# Nanobody swaps against a stress-response A/B barrel domain-containing protein

The target is a bacterial stress-response A/B barrel domain-containing protein: MIHHLKLIHLKPGLPAQTVEEVMVESRIRILKIQDVLSLACGKKIPGKEETPHDLFLALEFENSLKRTAAFDHPLYQQFEAQVLKPNAQKIEVLEFEMDPGKDVRFS

The starting nanobody, numbered sequentially along the chain: EVQLVESGGGLVQPGGSLRLSCAASGFLSSRYVSAWFRQAPGKEREGVSGISSTSGSTYYADSVKGRFTISSDNAKNTVYLQMNSLRPEDTAVYYCARVVFPPIVSLRPGEYFYWGKGTLVTVSS

Predicted complex (target, then binder):
Amino acid sequence: MIHHLKLIHLKPGLPAQTVEEVMVESRIRILKIQDVLSLACGKKIPGKEETPHDLFLALEFENSLKRTAAFDHPLYQQFEAQVLKPNAQKIEVLEFEMDPGKDVRFS
Amino acid sequence: EVQLVESGGGLVQPGGSLRLSCAASGFLSSRYVSAWFRQAPGKEREGVSGISSTSGSTYYADSVKGRFTISSDNAKNTVYLQMNSLRPEDTAVYYCARVVFPPIVSLRPGEYFYWGKGTLVTVSS
């Protein structure tokens, strides 16, 4: 399983609600892409001014083939051009391989 | 739920006028571009007009310039297309479309993510 993490620093001067607007639009658009197993979004904790990132997007894929297919999908390319490009100053990408079934989940 | 609903279509004689409305609901962002597209039977969907919510800038296809006017009423969350001097070649299903964030008006349908179901306009003697 592949975890793909986008750490996003928004452009200066955007409206205060931009973080929430980007998170909402990301959920709507990415859920339409079949090869994406899951999406999680989160925003910077208030008072953590030393971190440069305002929000993150975390996408899960079954394998590298599914991840590549998802990023080649026209809906993903449209998402990147219309949602990320107008709002993001910088995006740092980190990818990790996971071993599902060996991790613990608390309820 | 995000929704675009067109209204105001109908039958009109050549040289007549119609006003189309697009009611938007469930949109969070105040930064968007709205546009009208149309599709005649057997033809590809084509851009008609667009308007930016941030700049108020408008754009028109050459075939409708001077006859059609796009406008918006932000208080009613509604976009309008005033169609004057209608011709038989204006007969089509008219669609409202929207994209959140991009500030530049485009008449390419691939630039729009949200779509209404359309309203039929027939211009006939």
């Amino acid at each position: 399983m592949i975890h793909h993490l986008k750490l996003i620093h928004l452009k200066p001067g955007l409206p205060a609600q931009t973080v929430e607007e980007v998170m909402v639009e990301s959920r709507i658009r990415i859920l339409k892409i079949q090869d994406v197993l899951s999406l999680a979004c989160g925003k910077k904790i208030p008072g953590k001014e030393e971190t440069p990132h305002d929000l993150f997007l975390a996408l899960e894929f079954e394998n590298s083939l599914k991840r590549t297919a998802a990023f080649d999908h026209p809906l993903y390319q449209q998402f990147e051009a219309q949602v990320l490009k107008p709002n993001a100053q910088k995006i740092e990408v980190l990818e990790f391989e996971m071993d599902p079934g060996k991790d613990v989940r608390f309820s | 739920e995000v929704q675009l609903v067109e209204s105001g279509g109908g039958l009109v004689q050549p040289g007549g006028s119609l006003r189309l409305s697009c009611a938007a609901s469930g949109f969070l962002s105040s930064r968007y571009v709205s546009a009208w597209f149309r599709q005649a039977p057997g033809k590809e969907r084509e851009g008609v007009s667009g308007i930016s919510s941030t700049s108020g800038s408008t754009y028109y296809a050459d075939s409708v310039k001077g006859r059609f006017t796009i406008s918006s009423d932000n208080a009613k969350n509604t976009v309008y297309l005033q169609m004057n001097s209608l011709r038989p070649e204006d007969t089509a299903v008219y669609y409202c479309a929207r994209v959140v964030f991009p500030p530049i008006v485009s008449l390419r349908p691939g630039e729009y993510f949200y779509w209404g179901k359309g309203t039929l306009v027939t211009v006939s003697s």

All structures here are computed, and every binding outcome comes from a predicted interface rather than a measurement.

## CDR3 and the target helices

The first variant combines V99A, F113V and Y114V in CDR3. In the starting design, our initial reference, Val99 rests on target Gln82, Phe113 on target Arg29 and Lys32, and Tyr114 hydrogen-bonds to target Glu25. Predicted binding shows a large loss. No reliable pose emerges, perhaps because three smaller side chains cover too little surface.

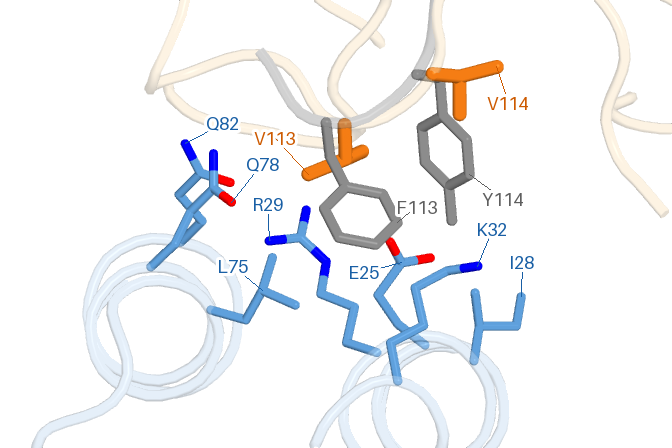
F113V and Y114V laid onto the earlier pose near target Glu25, Arg29 and Lys32, with old side chains gray, new ones orange and target residues blue. Here and below, any dashes link polar atoms that lie close in one sampled model; the discussion ignores those that don't recur across predictions.

R31K and F101P come next. CDR1's Arg31 hydrogen-bonds to target Asn87, while Phe101 contacts target Glu21, Val22, Glu25, Val83, Pro86 and Asn87. This binder is predicted to bind far less avidly and has no dependable pose. Proline probably cannot fill the ring's place, though lysine may contribute.

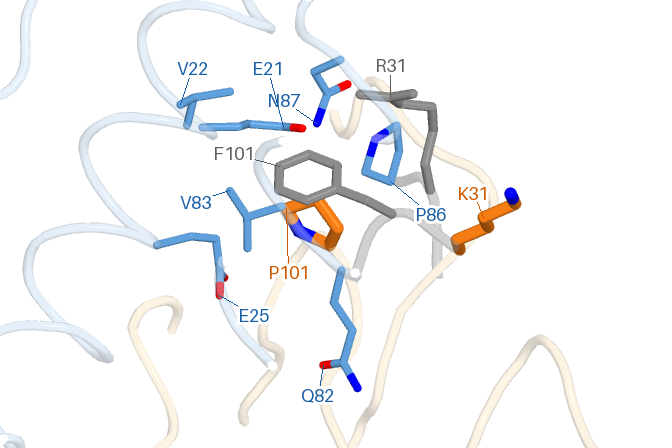
F101P and R31K near target Val22, Val83 and Asn87.

Now take P102I, I104V and G110E. Pro102 lies against target Gln82, Ile104 has no consistent contact, and Gly110's backbone hydrogen-bonds to target Gln78. Modelled binding is greatly enhanced, and this becomes the reference. Ile102 and Glu110 keep those contacts, and binder Ser29 gains a hydrogen bond to target Glu21. The loop may sit better, but no single swap can be credited.

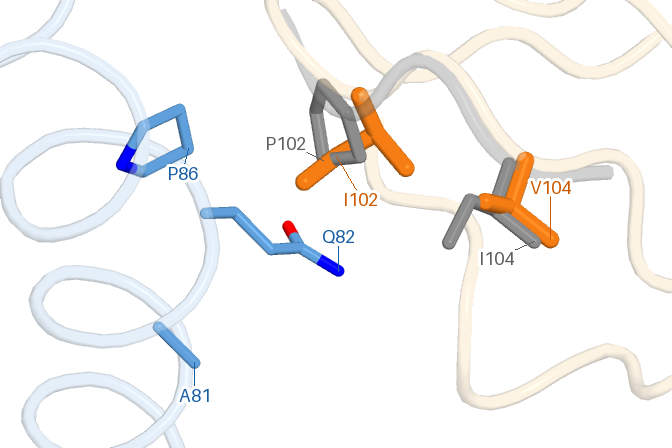
P102I and I104V near target Ala81, Gln82 and Pro86.

Y112R and F113G replace a tyrosine grazing target Gln78 and the ring on target Arg29 and Lys32. The pair weakens predicted binding sharply, leaving the placement uncertain. Glycine offers no packing, and the new arginine may be repelled by those basic residues.

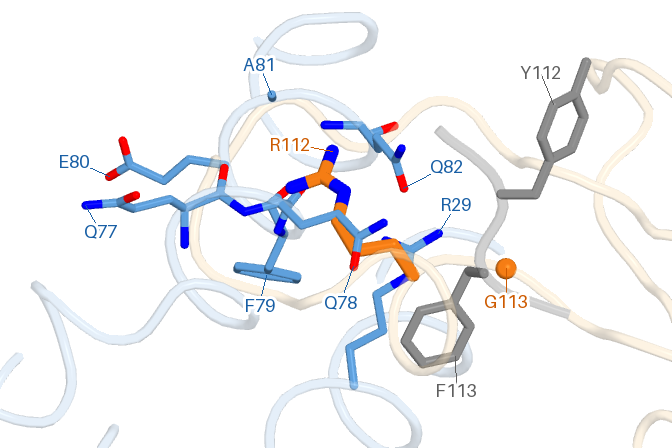
F113G and Y112R laid onto the earlier pose near target Arg29, Gln78 and Gln82.

E110A and Y112F alter the residues that bond to and graze target Gln78, respectively. Computed binding is lower. The backbone bond survives, Phe112 skims target Gln78 and Gln82, and Ile102 reaches target Pro86. Ser29 loses its bond to target Glu21, a possible indirect cost.

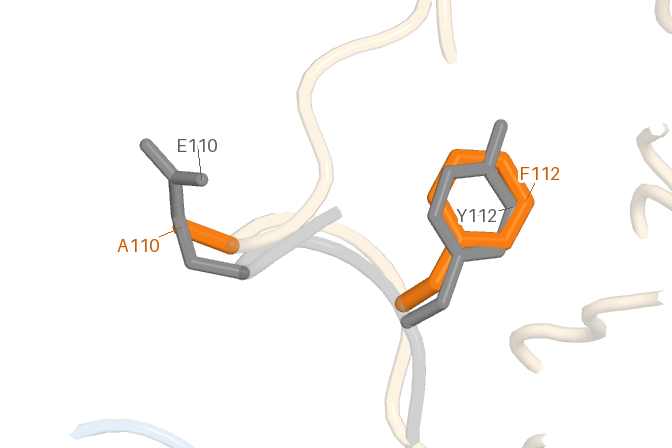
E110A and Y112F, with no target residue close enough to draw.

S53G changes a CDR2 residue with no regular contact, while I102P and F113P change those on target Gln82 and the Arg29/Lys32 pair. The prediction is a large loss, with no settled pose. The starting design tolerates Pro102, so suspicion falls more on Pro113, which removes a ring and constrains the backbone.

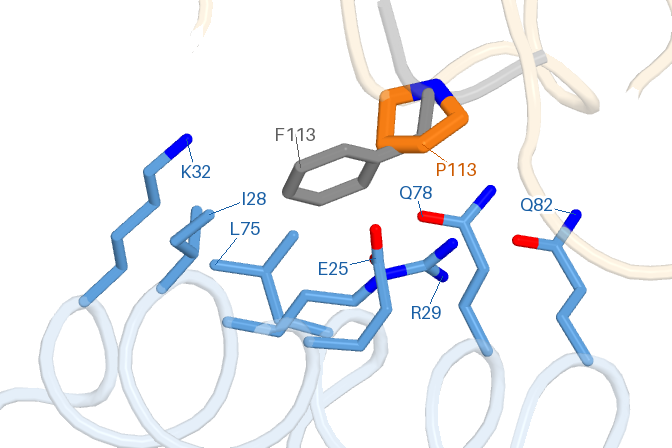
F113P near target Arg29 and Lys32.

I102L, E110R and E111L affect the packing on target Gln82 and the backbone bonds to target Gln78 and Gln82. This variant should bind far less avidly, by prediction. Both backbone bonds persist and binder Ser30 gains bonds to target Gln17 and Glu21. However, Leu102 and Val99 leave target Gln82, Phe101 leaves target Val22, and Ser29's bond goes. The new polar contacts apparently cannot offset these losses.

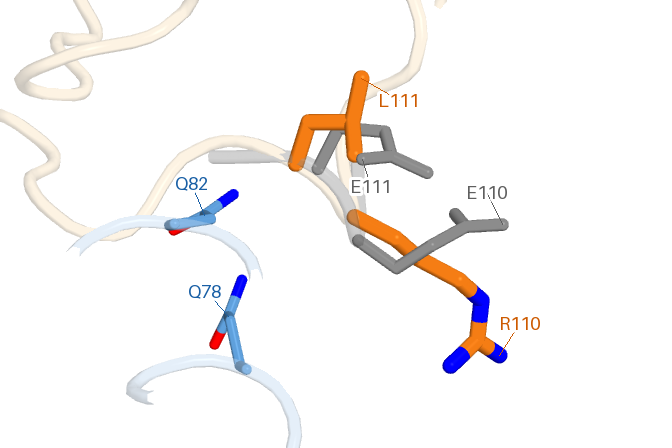
E111L and E110R near target Gln78 and Gln82.

I102P returns with F113H, again changing the contacts with target Gln82, Arg29 and Lys32. Modelled binding is much reduced, and no pose is trustworthy. The smaller, polar histidine may suit the long hydrocarbon stems of arginine and lysine poorly, although the proline confounds this.

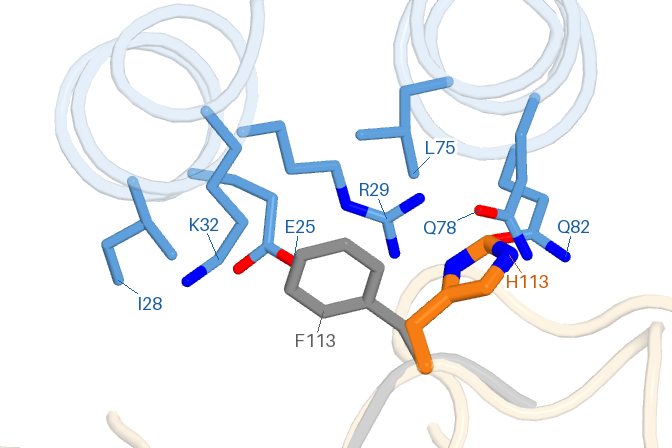
F113H laid onto the earlier pose near target Arg29 and Lys32.

V99T and V100F replace valines touching target Gln82 and Glu25, respectively. They weaken predicted binding severely, and the model finds no firm placement. A buried hydroxyl or a crowding phenyl ring could be responsible.

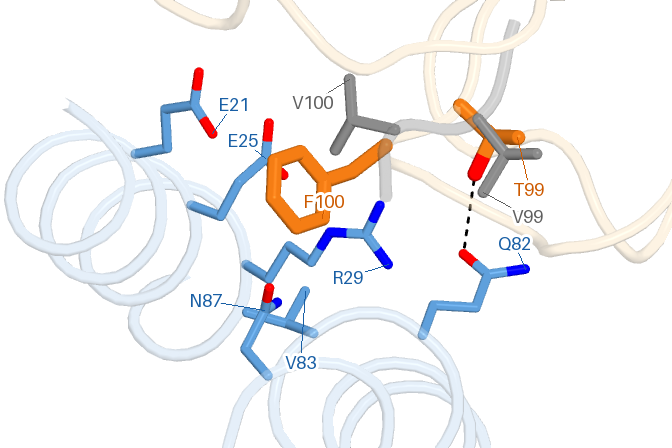
V100F and V99T near target Glu25, Arg29 and Gln82.

## CDR1 and CDR3 around target Glu21 and Glu25

L28H and S30R change a leucine on target Val24 and a serine brushing target Glu21. Predicted binding is about steady, and the reference stays. His28 and Arg30 make the same contacts, with no salt bridge, suggesting a tolerant edge.

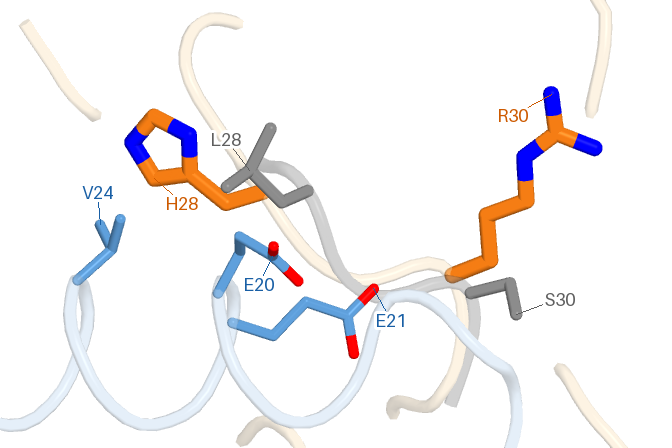
L28H and S30R near target Glu21 and Val24.

F101L and Y114G replace the ring spanning target Val22 and Val83 and the tyrosine now touching target Glu25 and Ile28. The computed result is a large loss, without a credible pose. Removing two aromatics probably strips away too much packing.

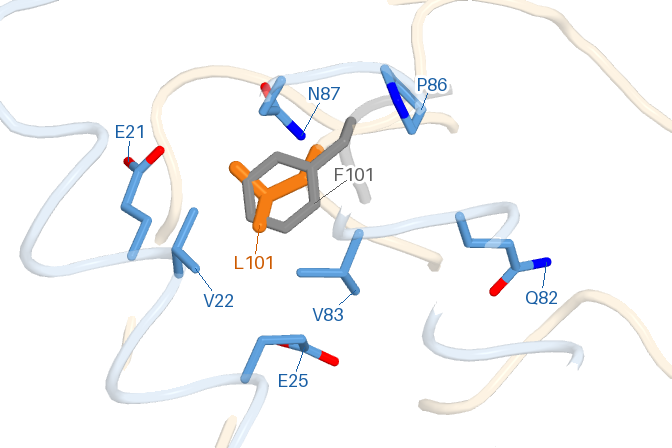
F101L near target Val22, Val83 and Pro86.

Consider L28P, R31K and F113Q. Leu28 touches target Val24, Arg31 now pairs with target Glu21 as well as Asn87, and Phe113 covers target Arg29 and Lys32. Binding is expected to be far less avid, and the pose is unresolved. Polar glutamine may replace the ring badly, but either CDR1 swap could matter too.

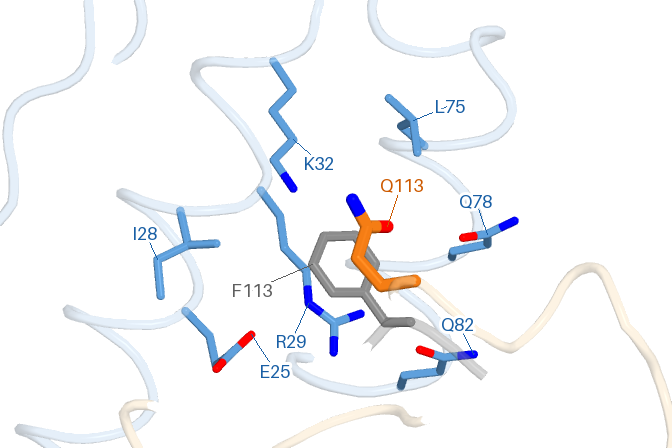
F113Q near target Arg29 and Lys32.

S29H, I102L and Y114N alter contacts with target Glu21, Gln82 and Glu25/Ile28, respectively. Predicted binding is reduced. His29 bonds to target Glu25 and the Glu21 backbone, binder Glu1 reaches target Ile28 and Lys32, and Phe27 meets target Glu21. But Leu102, Asn114, Leu28 and Val99 all disengage, which likely outweighs those gains.

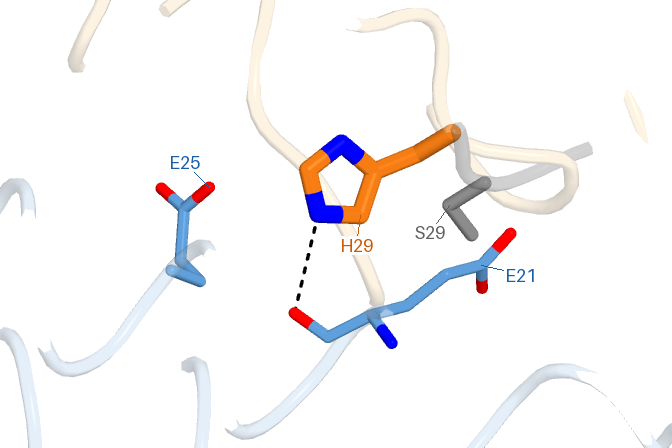
S29H near target Glu21 and Glu25.

V100H and R108N change a valine against target Glu25 and an arginine with no lasting contact. They strengthen modelled binding, giving a new reference. His100 keeps the packing and adds a hydrogen bond to that glutamate, a plausible cause, though Asn108, also out of contact, could help indirectly. Binder Phe27 replaces Leu28 on target Val24, and Ser29 stops packing on target Glu21.

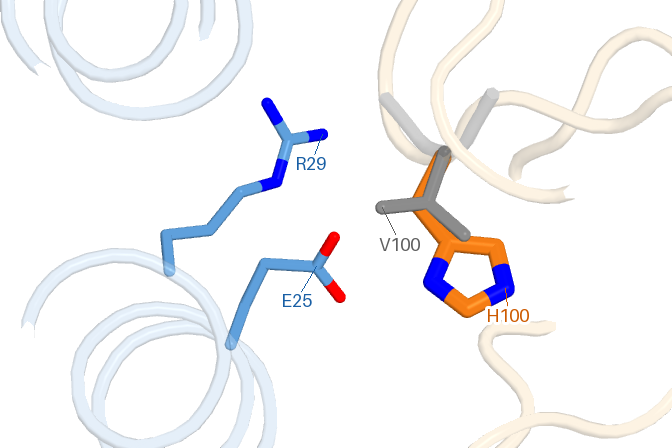
V100H near target Glu25 and Arg29.

## The aromatic contacts and their neighbors

E110T, F113L and Y114F replace a glutamate now only skimming target Gln78 and Gln82, plus the rings on target Arg29/Lys32 and Glu25/Ile28. Computed binding is lower. Thr110's backbone bonds to target Gln78, but Leu113 reaches only Arg29, and Phe114 packs without bonding to Glu25. Binder Arg31, Val99 and His100 also lose packing. Hydrophobicity alone seems insufficient here.

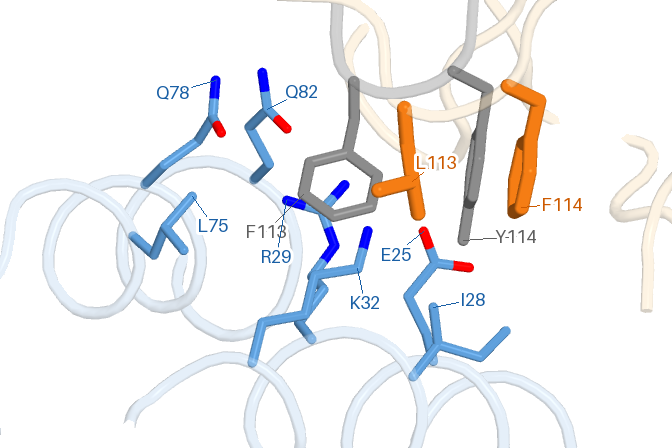
F113L and Y114F near target Glu25, Ile28, Arg29 and Lys32.

I102F and E110N change the isoleucine on target Gln82 and that same glutamate. The prediction is rough parity, so the reference stands. Phe102 still packs on Gln82, and Asn110's backbone bonds to target Gln78, suggesting room for varied side chains.

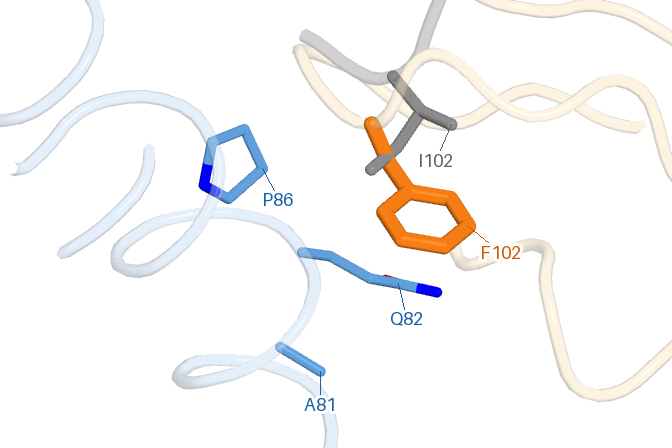
I102F near target Ala81, Gln82 and Pro86.

F113E and Y114K put a glutamate where a ring meets target Arg29 and Lys32, and a lysine where one meets target Glu25 and Ile28. The binder is predicted to bind far less avidly, with no convincing pose. Complementary charges apparently cannot replace aromatic packing.

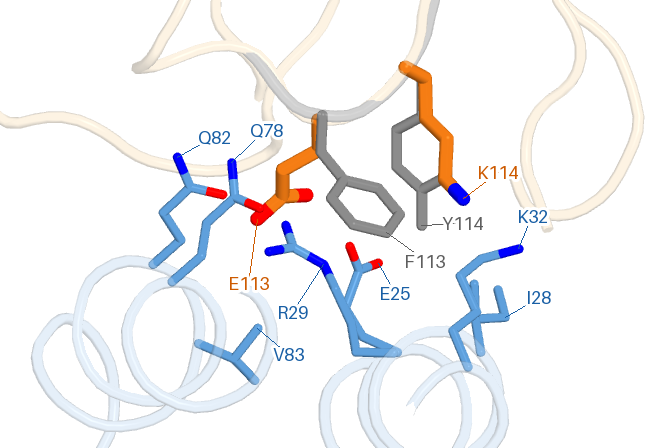
F113E and Y114K laid onto the earlier pose near target Glu25, Arg29 and Lys32.

F101L, F113L and Y114F alter the rings on target Val22/Val83, Arg29/Lys32 and Glu25/Ile28. Modelled binding is greatly reduced, and no pose holds. The latter two swaps kept a pose alongside E110T, which points toward leucine being inadequate at 101.

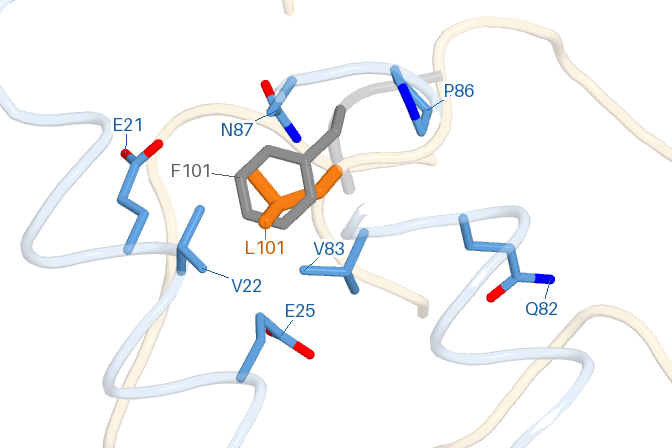
F101L near target Val22, Val83 and Pro86.

F27L and Y114Q replace the phenylalanine on target Val24 and the tyrosine on target Glu25 and Ile28. They weaken predicted binding substantially. Leu27 still touches Val24, while Gln114 makes no stable contact, so the missing tyrosine is the likelier cause.

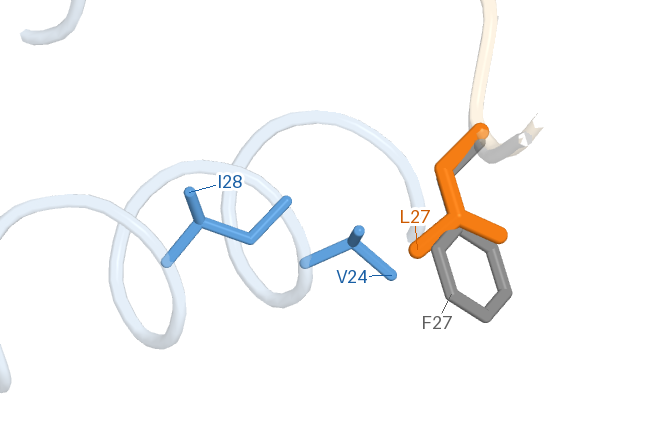
F27L near target Val24 and Ile28.

## What the target wants

The best design carries V100H, P102I, I104V, R108N and G110E, and is predicted to bind far better than the start, with a confident interface: EVQLVESGGGLVQPGGSLRLSCAASGFLSSRYVSAWFRQAPGKEREGVSGISSTSGSTYYADSVKGRFTISSDNAKNTVYLQMNSLRPEDTAVYYCARVHFIPVVSLNPEEYFYWGKGTLVTVSS

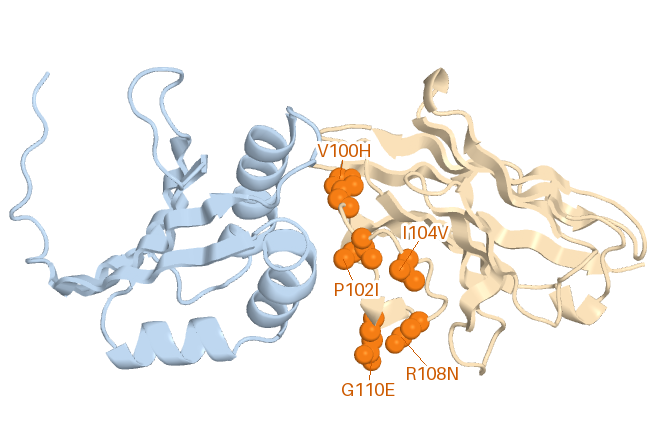
The final complex, target pale blue and binder pale orange, with side chains that differ from the start as orange spheres.

The predictions favor three CDR3 aromatics: Phe101 between the target helices at Val22 and Val83, Phe113 against target Arg29 and Lys32, and Tyr114 packing on target Ile28 while bonding to Glu25. Every variant replacing one fares worse, although each includes other swaps.

They also favor His100 as a second partner for target Glu25, and Val99 plus isoleucine or phenylalanine at 102 against target Gln82. Binder positions 110 and 111 bond mainly through their backbones. In CDR1, the best design keeps Phe27 on target Val24, Ser29 bonded to target Glu21 and Arg31 bonded to target Asn87, while positions 28 and 30 look more permissive.

The modelled results argue against shrinking the three aromatics, trading them for charges, using leucine at 102, or gaining peripheral hydrogen bonds at the expense of CDR3 packing.